# Side-chain edits in a nanobody designed against a RovC-like protein

The target was the T6SS transcription factor RovC-like DNA binding domain-containing protein from Alphaproteobacteria.

Target sequence: MAIPDFDDRPPQSSRVTRYDERHFVTYLRMLEADEEGAHWREIVRIIFDLDPVREPQRAWGVYESHLARAKWMTEIGYLDLLQGRPR

Starting nanobody, numbered sequentially along the chain: EVQLLESGGGEVQPGGSLRLSCAASGFTSRFLPMSWYRQAPGKQREWVSVISYRGRTRYAESVKGRFTISRDNAKNTLYLQMSSLRAEDTAVYYCAKAGLTPGGDPALYWGQGTLVTVKP

Co-folded model of the target and the binder:
């Protein structure tokens, strides 16, 4: 399944960005795979369609940055969206 | 389909305590936050508290120190421990869970509510 076009690293921001909104499903898939104990190489191969053998530094960078952003999004960013404003 | 069912509401005297529960079922991501809101008669629905998957919490100023939100991730259940209840806490309390639409957009799902009445 194709994912939205992605950058090697999500934009850094203290607020939820348009990139985060477009990749929210990807973030949740990464969190689920990580919680189930999937190896980072499996995650990048399956979710990002990257080859960690051919591009190990890029694949790690994509993995590490997106997982970190996914955790931030679900622990901080999305709470900011919910607080005070029911949707 | 996502379903949220609140329970634990009732009548209580000022200064009393109640514990609300919300059982969530259906497909939702466990990593998304859960929240309590309330709506007093004639007023707008207001946010009460939110809790993240890893237990980070926030509270509305009007309930801070009196209410405690918690969640049991294994049972997919949200709780609100209310103490030192006051007349202004009288409201229908709603459980809400963050989720996704079928199209993958962020969404908020609501329960039917449980009535809390604080009577002198």
């Amino acid at each position: 399944m194709a994912i939205p076009d992605f950058d090697d690293r999500p934009p850094q921001s203290s607020r939820v960005t348009r990139y985060d909104e477009r990749h929210f499903v990807t973030y949740l898939r990464m969190l689920e795979a990580d919680e189930e104990g999937a190896h980072w190489r499996e995650i990048v191969r399956i979710i990002f369609d990257l080859d960690p053998v051919r591009e190990p530094q890029r694949a790690w960078g994509v993995y590490e940055s997106h997982l970190a952003r996914a955790k931030w999004m679900t622990e901080i960013g999305y709470l900011d969206l919910l607080q005070g404003r029911p949707r | 389909e996502v379903q949220l069912l609140e329970s634990g509401g009732g009548e209580v005297q000022p200064g009393g305590s109640l514990r609300l529960s919300c059982a969530a079922s259906g497909f939702t991501s466990r990593f998304l936050p859960m929240s309590w809101y309330r709506q007093a008669p004639g007023k707008q629905r207001e946010w009460v508290s939110v809790i993240s998957y890893r237990g980070r919490t926030r509270y509305a100023e009007s309930v801070k120190g009196r209410f405690t939100i918690s969640r049991d991730n294994a049972k997919n259940t949200l709780y609100l421990q209310m103490s030192s209840l006051r007349a202004e806490d009288t409201a229908v309390y709603y459980c809400a869970k963050a989720g996704l639409t079928p199209g993958g957009d962020p969404a908020l799902y609501w329960g039917q509510g449980t009535l809390v009445t604080v009577k002198p």

All structures and binding outcomes described here were predicted by computation, and none was measured in an experiment.

## 1. Mutant F31R+L32V+P33Y+L100I

In the starting binder, Phe31 lay against target Leu31, Glu32 and Glu35, and Pro33 against target Tyr78, Leu79 and Leu82. Binder Leu32 and Leu100 shared target Phe24 and Leu28, with Leu32 also reaching Tyr78. Computed binding fell sharply.

The nanobody docked differently, with Arg31 pairing with target Glu32 and Glu36, and Tyr33 meeting target Leu31, Glu35 and Thr74. Binder Val32 had no stable partner, and Ile100 kept only target Leu28. The new polar contacts apparently could not replace the lost hydrophobic packing.

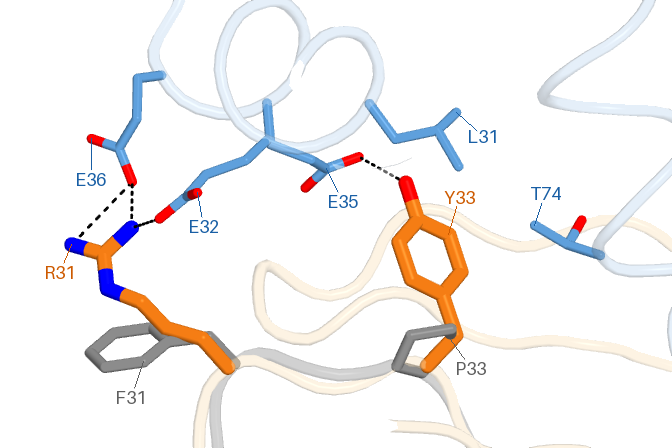
P33Y and F31R near target Leu31, Glu32 and Glu35, with the old binder overlaid on the new pose (old side chains gray, new orange, target residues blue). Only one of the repeated predictions is pictured each time, with dashes for its possible hydrogen bonds; the discussion ignores those that don't recur across predictions.

## 2. Mutant L32W+V50S+A98V+A107Y

Binder Leu32 and Ala98 both touched target Tyr78, which Ala107 only grazed, while Val50 rested on target Leu79. This mutant greatly underperformed the starting design in silico.

In a shifted pose, binder Trp32 met target Met73, Tyr78 and Leu81 but not Phe24 or Leu28, and the other new residues made little contact. The bulky indole may have displaced CDR1, since binder Arg30 and Pro33 also lost contacts.

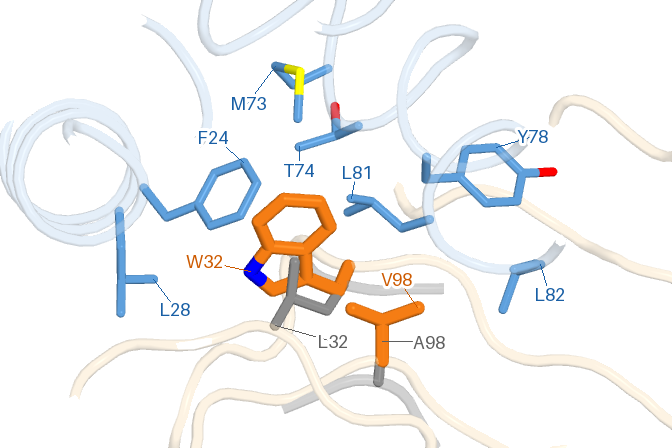
L32W and A98V among target Phe24, Leu28, Tyr78 and Leu82.

## 3. Mutant A98V+L100V+P106M+L108F

In the binder's CDR3, Ala98 touched target Tyr78, Leu100 target Phe24 and Leu28, Pro106 target Phe24 and Tyr78, and Leu108 target Leu82. Computed binding went up, and the mutant became the current lead.

Binder Val98, Val100 and Met106 gathered around target Phe24. Met106 also reached target Leu81, and Phe108 spanned target Leu81, Leu82 and Arg85. Wider coverage of this largely hydrophobic surface probably helped, although no single edit could be credited.

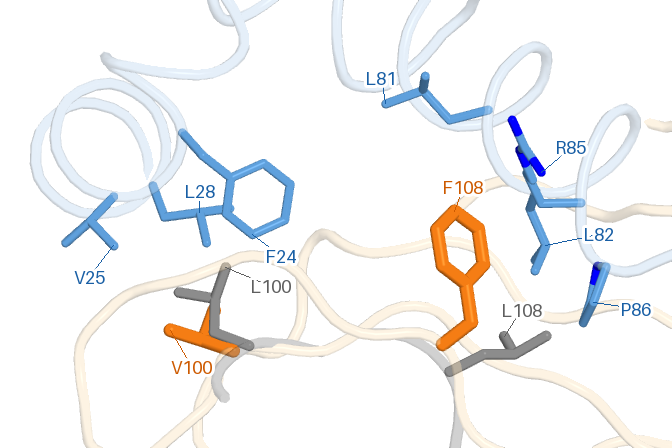
L108F and L100V with target Phe24, Leu81, Leu82 and Arg85.

## 4. Mutant R30L+R56N+R58K+F108L

The current lead's Arg30, Arg56 and Arg58 formed salt bridges with target Glu32, Glu75 and Asp80, respectively, and its Phe108 covered target Leu81, Leu82 and Arg85. The edits brought a large drop in computed binding.

Binder Leu30 disengaged, Asn56 hydrogen-bonded to target Glu75, Lys58 retained only the salt bridge, and Leu108 touched only target Leu82. Weaker pairing with the target's acidic residues was a plausible cause.

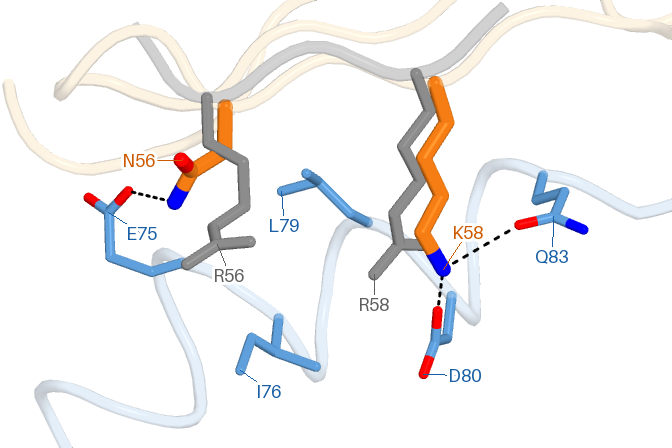
R58K and R56N beside target Glu75, Leu79 and Asp80.

## 5. Mutant R54I+R58F+A96W+G104I

Binder Arg54 leaned on target Glu75, and Arg58 engaged target Leu79, Asp80 and Gln83. Binder Ala96 and Gly104 merely brushed target Leu82 and Val25, respectively. In silico, the mutant underperformed the current lead by a wide margin.

The pose moved. Binder Ile54 stayed on target Glu75, Trp96 reached target Leu81 and Leu82, and Ile104 found no lasting partner. Phe58 kept target Leu79 but could not reproduce arginine's polar bonds, which may have outweighed the added packing.

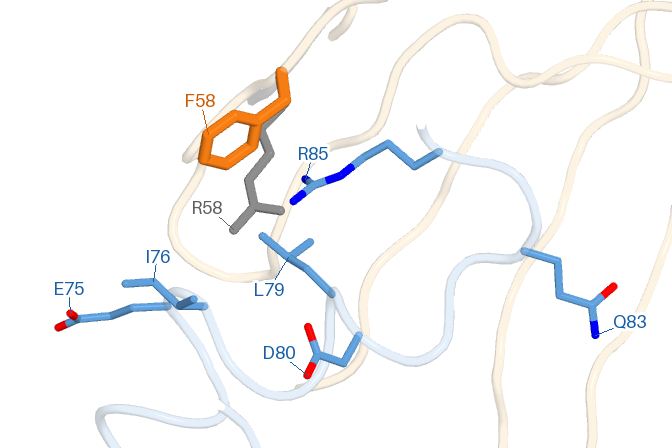
R58F beside target Leu79, Asp80 and Gln83.

## 6. Mutant L32Y+V100W+G104F

Binder Leu32 sat among target Phe24, Leu28 and Tyr78, Val100 touched target Phe24, and Gly104 skimmed target Val25. Computed binding went down steeply.

No reliable docking emerged, so new contacts could not be assigned. Three added aromatic rings may have overcrowded this patch.

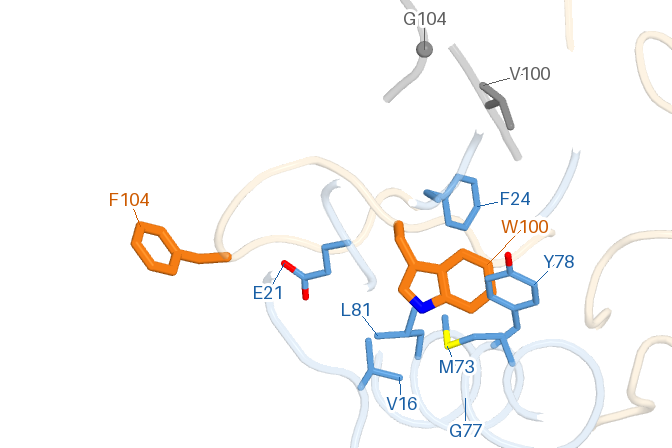
V100W and G104F overlaid on the earlier pose, near target Glu21, Phe24 and Tyr78.

## 7. Mutant S29T+L32I+R58K

Binder Ser29 and Leu32 shared target Leu28, while Arg58 lay along target Leu79 and bonded to Asp80 and Gln83. The mutant fell far below the current lead in computed binding.

Binder Thr29 and Ile32 kept the same partners, and Lys58 kept both polar bonds but left target Leu79. Binder Tyr37 lost its bond to the target Gln83 backbone, while other contacts were gained. These modest changes did not explain so large a decline.

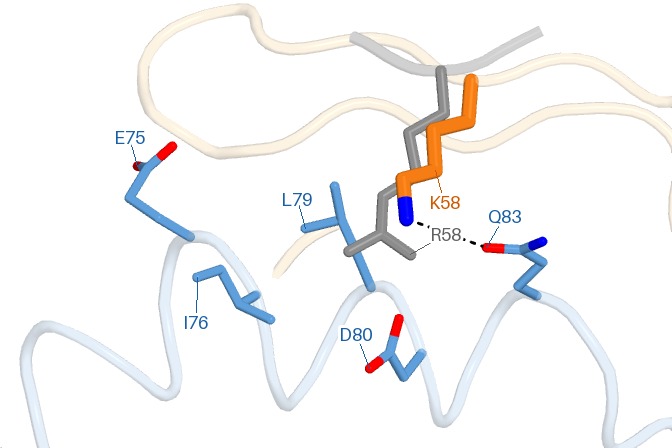
R58K with target Leu79, Asp80 and Gln83.

## 8. Mutant V98A+V100A+M106E

Binder Val98, Val100 and Met106 all contacted target Phe24, and Met106 also touched target Leu81. Computed binding rose greatly, making this mutant the current lead, with Phe108 carried forward.

The pose shifted, and binder Glu106 formed a salt bridge with Arg87, the last residue of the target chain. Binder Ala98 rested on target Tyr78, while Ala100 made only glancing contact. In the framework, Tyr37 and Arg45 engaged target Arg87, and Gln44 met target Pro86. The smaller side chains may have let the nanobody settle where it could secure the target's tail, though the edits were not tested separately.

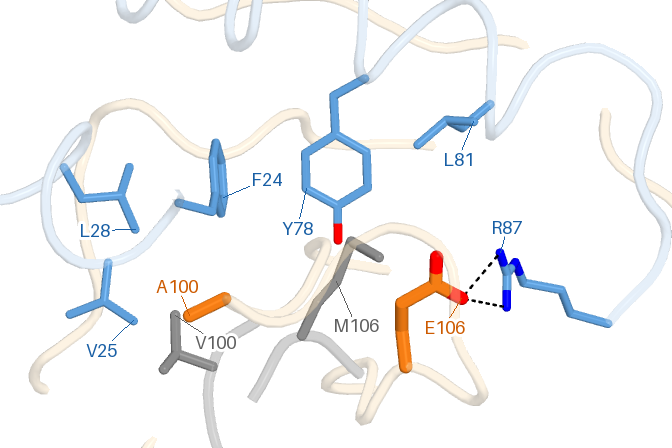
V100A and M106E with target Phe24, Leu28 and Arg87.

## 9. Mutant S52M+G99Y+F108Y

Binder Ser52 hydrogen-bonded to target Glu75, the Gly99 backbone bonded to target Tyr78, and Phe108 now lay against target Leu82 and Arg87. The mutant strongly underperformed in silico.

Its position on the target was uncertain. Large side chains at two small, closely engaged positions may have obstructed docking, and methionine also lacked serine's hydroxyl.

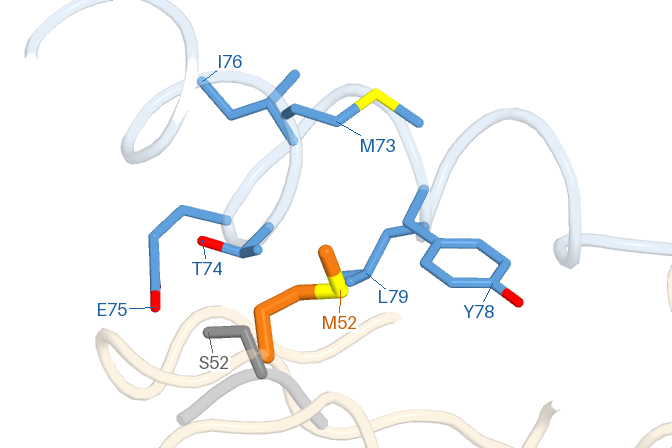
S52M overlaid on the earlier pose, near target Glu75 and Leu79.

## 10. Mutant F31L+Y53R+R54K

Target Glu35 was contacted by binder Phe31 through packing, Tyr53 through a hydrogen bond and Arg54 through a salt bridge. Arg54 also paired with target Glu75. A large loss of computed binding followed the edits.

No dependable complex was predicted. Extra positive charge was apparently not enough at this acidic site, where side-chain shape may also have mattered.

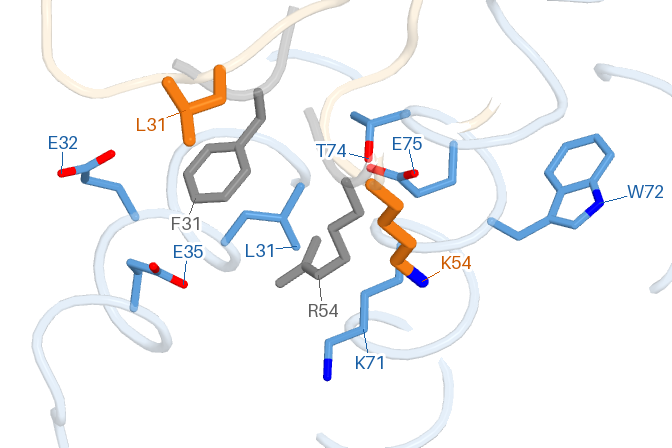
F31L and R54K placed on the earlier pose, beside target Leu31, Glu35 and Glu75.

## 11. Mutant V50I+Y53H+G55A+F108N

Binder Val50 touched target Leu79, Tyr53 bonded to target Glu35, Gly55 grazed target Glu75, and Phe108 covered target Leu82 and Arg87. Computed binding dropped far below that of the current lead.

The mutant could not be placed with confidence. Histidine's shorter reach and the polar side chain at binder position 108 were possible causes.

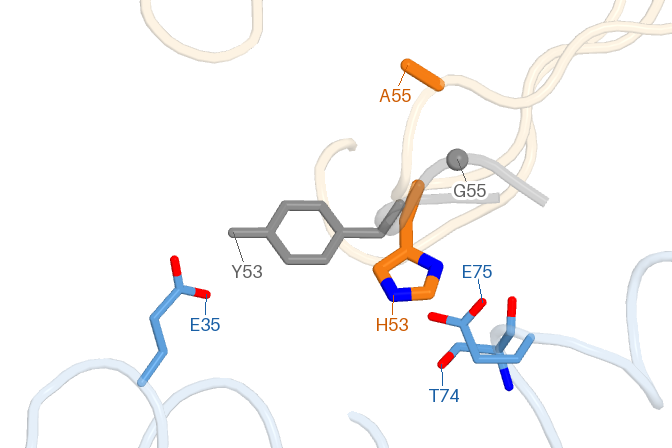
Y53H and G55A near target Glu35, Thr74 and Glu75.

## 12. Mutant R30V+R58A+P102M+F108I

Binder Arg30 paired with target Glu32 and Glu35, and Arg58 with target Asp80. Binder Pro102 nestled against target Phe24, Met73 and Tyr78, and Phe108 against target Leu82 and Arg87. This combination underperformed severely in silico.

The prediction gave no trustworthy arrangement. Removing two arginines probably cost salt bridges to separate acidic sites.

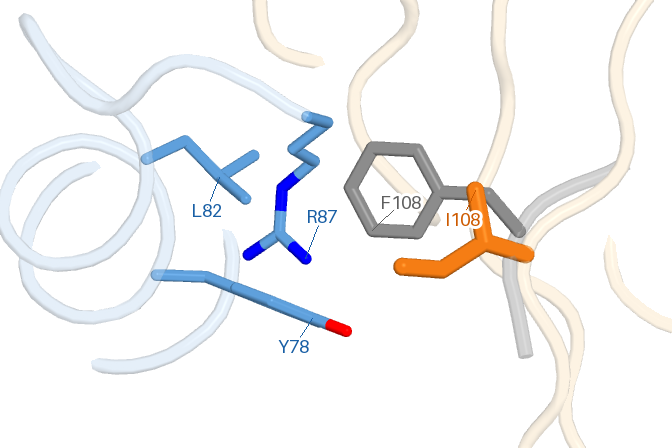
F108I overlaid on the earlier pose, with target Tyr78, Leu82 and Arg87.

## 13. Mutant S29W+G55E+P102M

Binder Ser29 touched target Leu28, Gly55 lay just within reach of target Glu75, and Pro102 contacted target Phe24, Met73 and Tyr78. Computed binding declined steeply.

In a different pose, binder Trp29 and Glu55 had no stable partners, while Met102 touched target Phe24 and formed a backbone hydrogen bond with target Glu21. Tryptophan's bulk, or repulsion between the new glutamate and target Glu75, may have disfavored the previous docking.

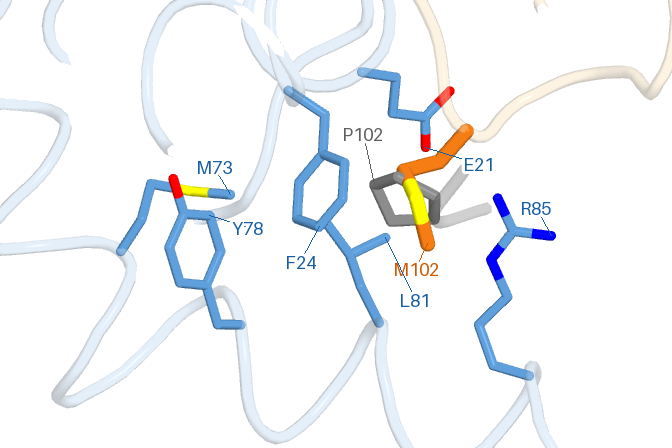
P102M among target Glu21, Phe24, Met73 and Tyr78.

## 14. Mutant F31Y+L32I+R58Q+G103N

Binder Phe31 and Leu32 lined the target helix from Phe24 to Glu35, Arg58 paired with target Asp80, and Gly103 brushed target Glu21 and Leu81. Against the current lead, computed binding was much lower.

No credible pose was obtained. Neutral glutamine could not preserve the salt bridge, and the CDR1 edits may have disturbed a close fit.

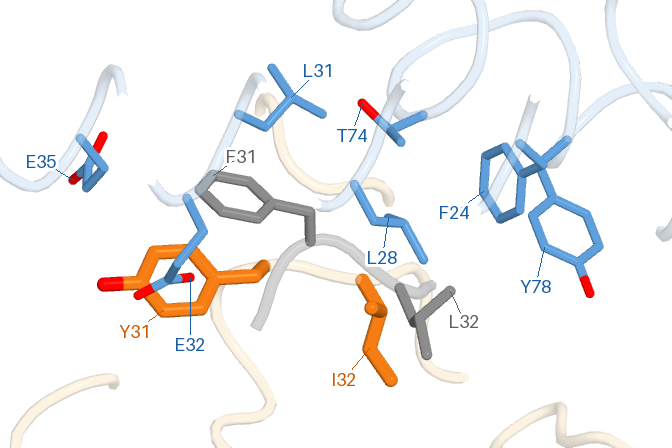
F31Y and L32I set on the earlier pose, near target Phe24, Leu28, Leu31 and Glu35.

## 15. Mutant S29D+L32Y+E106A+F108Y

Binder Ser29 and Leu32 rested on target Leu28, while Glu106 and Phe108 held target Arg87. The mutant underperformed heavily in silico.

Its docking remained unresolved. Alanine removed the charge that paired with the target's tail, and binder Asp29 may have been repelled by target Glu32.

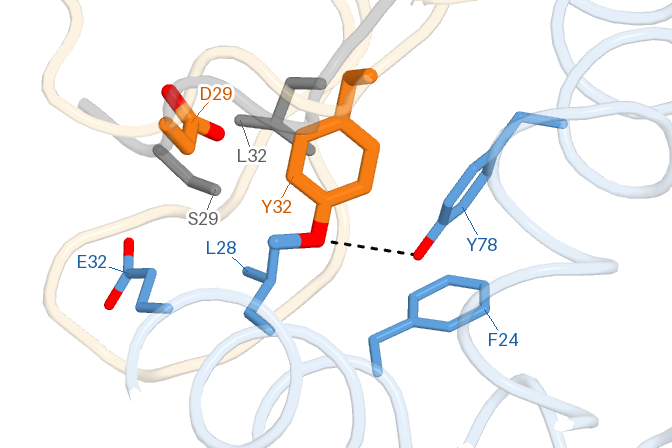
L32Y and S29D near target Phe24, Leu28 and Glu32.

## 16. Mutant L32I+P33I+S52Y+R54K

Binder Leu32 touched target Phe24 and Leu28, and Pro33 target Tyr78, Leu79 and Leu82. Binder Ser52 and Arg54 both bonded to target Glu75. Computed binding went down by a large margin.

The nanobody adopted another pose, with Ile32 and Ile33 on target Leu28, and Tyr52 and Lys54 on target Glu35. Larger residues at binder positions 33 and 52 possibly pushed these loops away from target Glu75 and Leu79.

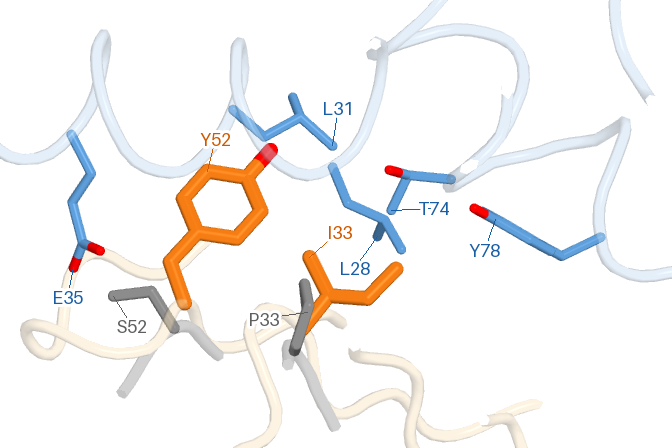
P33I and S52Y near target Leu28, Glu35 and Tyr78, with the old binder overlaid on the new pose.

## 17. Mutant R54K+R58S+E106W

All three original binder residues formed salt bridges: Arg54 with target Glu35 and Glu75, Arg58 with target Asp80, and Glu106 with target Arg87. In silico, the mutant trailed far behind the current lead.

None of the replacements kept those bridges. Binder Trp106 settled on target Phe24 and Leu81 as the pose shifted, and framework contacts with target Pro86 and Arg87 disappeared. Hydrophobic packing seemed a poor substitute for the charge pairs.

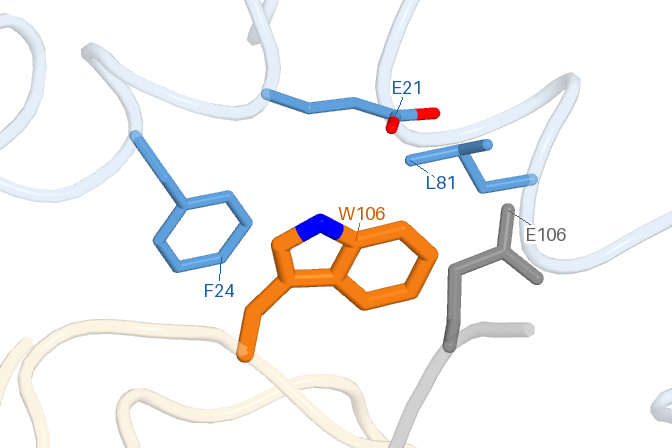
E106W near target Glu21, Phe24 and Leu81, with the old binder superposed on the new pose.

## 18. Mutant F31I+Y53M+R58K+F108L

Binder Phe31 and Tyr53 shared target Glu35, Arg58 engaged target Leu79, Asp80 and Gln83, and Phe108 covered target Leu82 and Arg87. The edits sharply reduced computed binding.

In a shifted pose, binder Ile31 kept only target Leu31, Met53 and Lys58 lacked their predecessors' hydrogen bonds, and Leu108 disengaged. CDR1 appeared to have slipped along the target helix, losing contacts with Phe24 and Glu32.

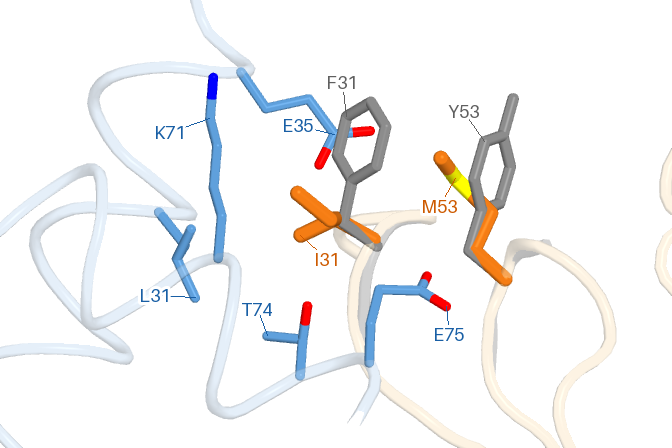
F31I and Y53M near target Leu31, Glu35 and Glu75, with the old binder laid over the new pose.

## 19. Mutant R56N+G99A+P102L+F108L

Binder Arg56 lay against target Glu75 and Ile76, and the Gly99 backbone bonded to target Tyr78. Binder Pro102 touched target Phe24, Met73 and Tyr78, and Phe108 target Leu82 and Arg87. Computed binding was essentially unchanged, and the current lead was retained.

Binder Asn56 hydrogen-bonded to target Glu75, Ala99 preserved the backbone bond, Leu102 added target Glu21 to proline's partners, and Leu108 kept target Arg87. The edits were probably tolerated because the main contacts survived, although gains and losses could have cancelled.

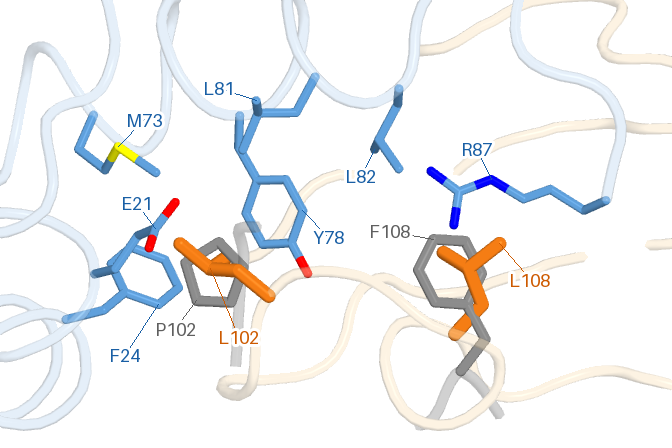
P102L and F108L with target Glu21, Phe24, Tyr78 and Arg87.

## The final design and what the predictions favor

The best design was mutant 8, which far outperformed the starting nanobody in silico and had a confidently predicted interface. Its net edits were L100A+P106E+L108F.

Final sequence: EVQLLESGGGEVQPGGSLRLSCAASGFTSRFLPMSWYRQAPGKQREWVSVISYRGRTRYAESVKGRFTISRDNAKNTLYLQMSSLRAEDTAVYYCAKAGATPGGDEAFYWGQGTLVTVKP

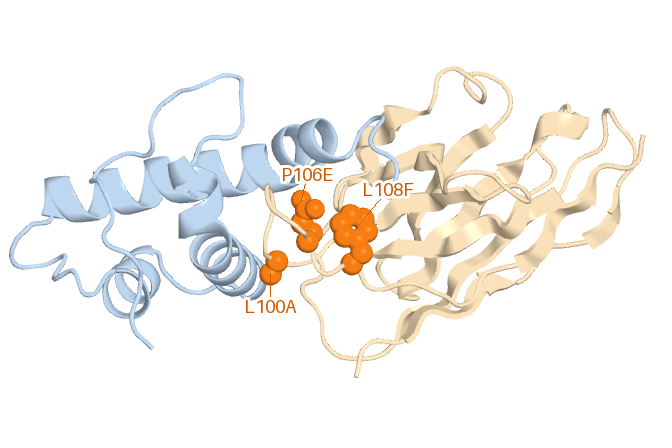
The final complex, with the target pale blue, the binder pale orange and side chains that differ from the start as orange spheres.

The predictions favor a closely fitted hydrophobic center: binder Phe31 on target Leu31, Leu32 on target Phe24 and Leu28, and Pro33 on target Tyr78, Leu79 and Leu82. Around it, they favor binder Arg30, Arg54 and Arg58 facing target Glu32, Glu35, Glu75 and Asp80, supported by hydrogen bonds from binder Ser52 and Tyr53. In CDR3, they favor small residues at 98 and 100, with glutamate at 106 and a hydrophobic residue at 108 joining the framework around target Arg87. Binder positions 56, 99, 102 and 108 appear to allow some variation.

Because edits always came in groups, these preferences are inferences. With that limit, the predictions argue against bulky residues at binder positions 29 and 52, removal of the salt bridges, and even conservative replacement of binder Phe31, Leu32 or Arg58.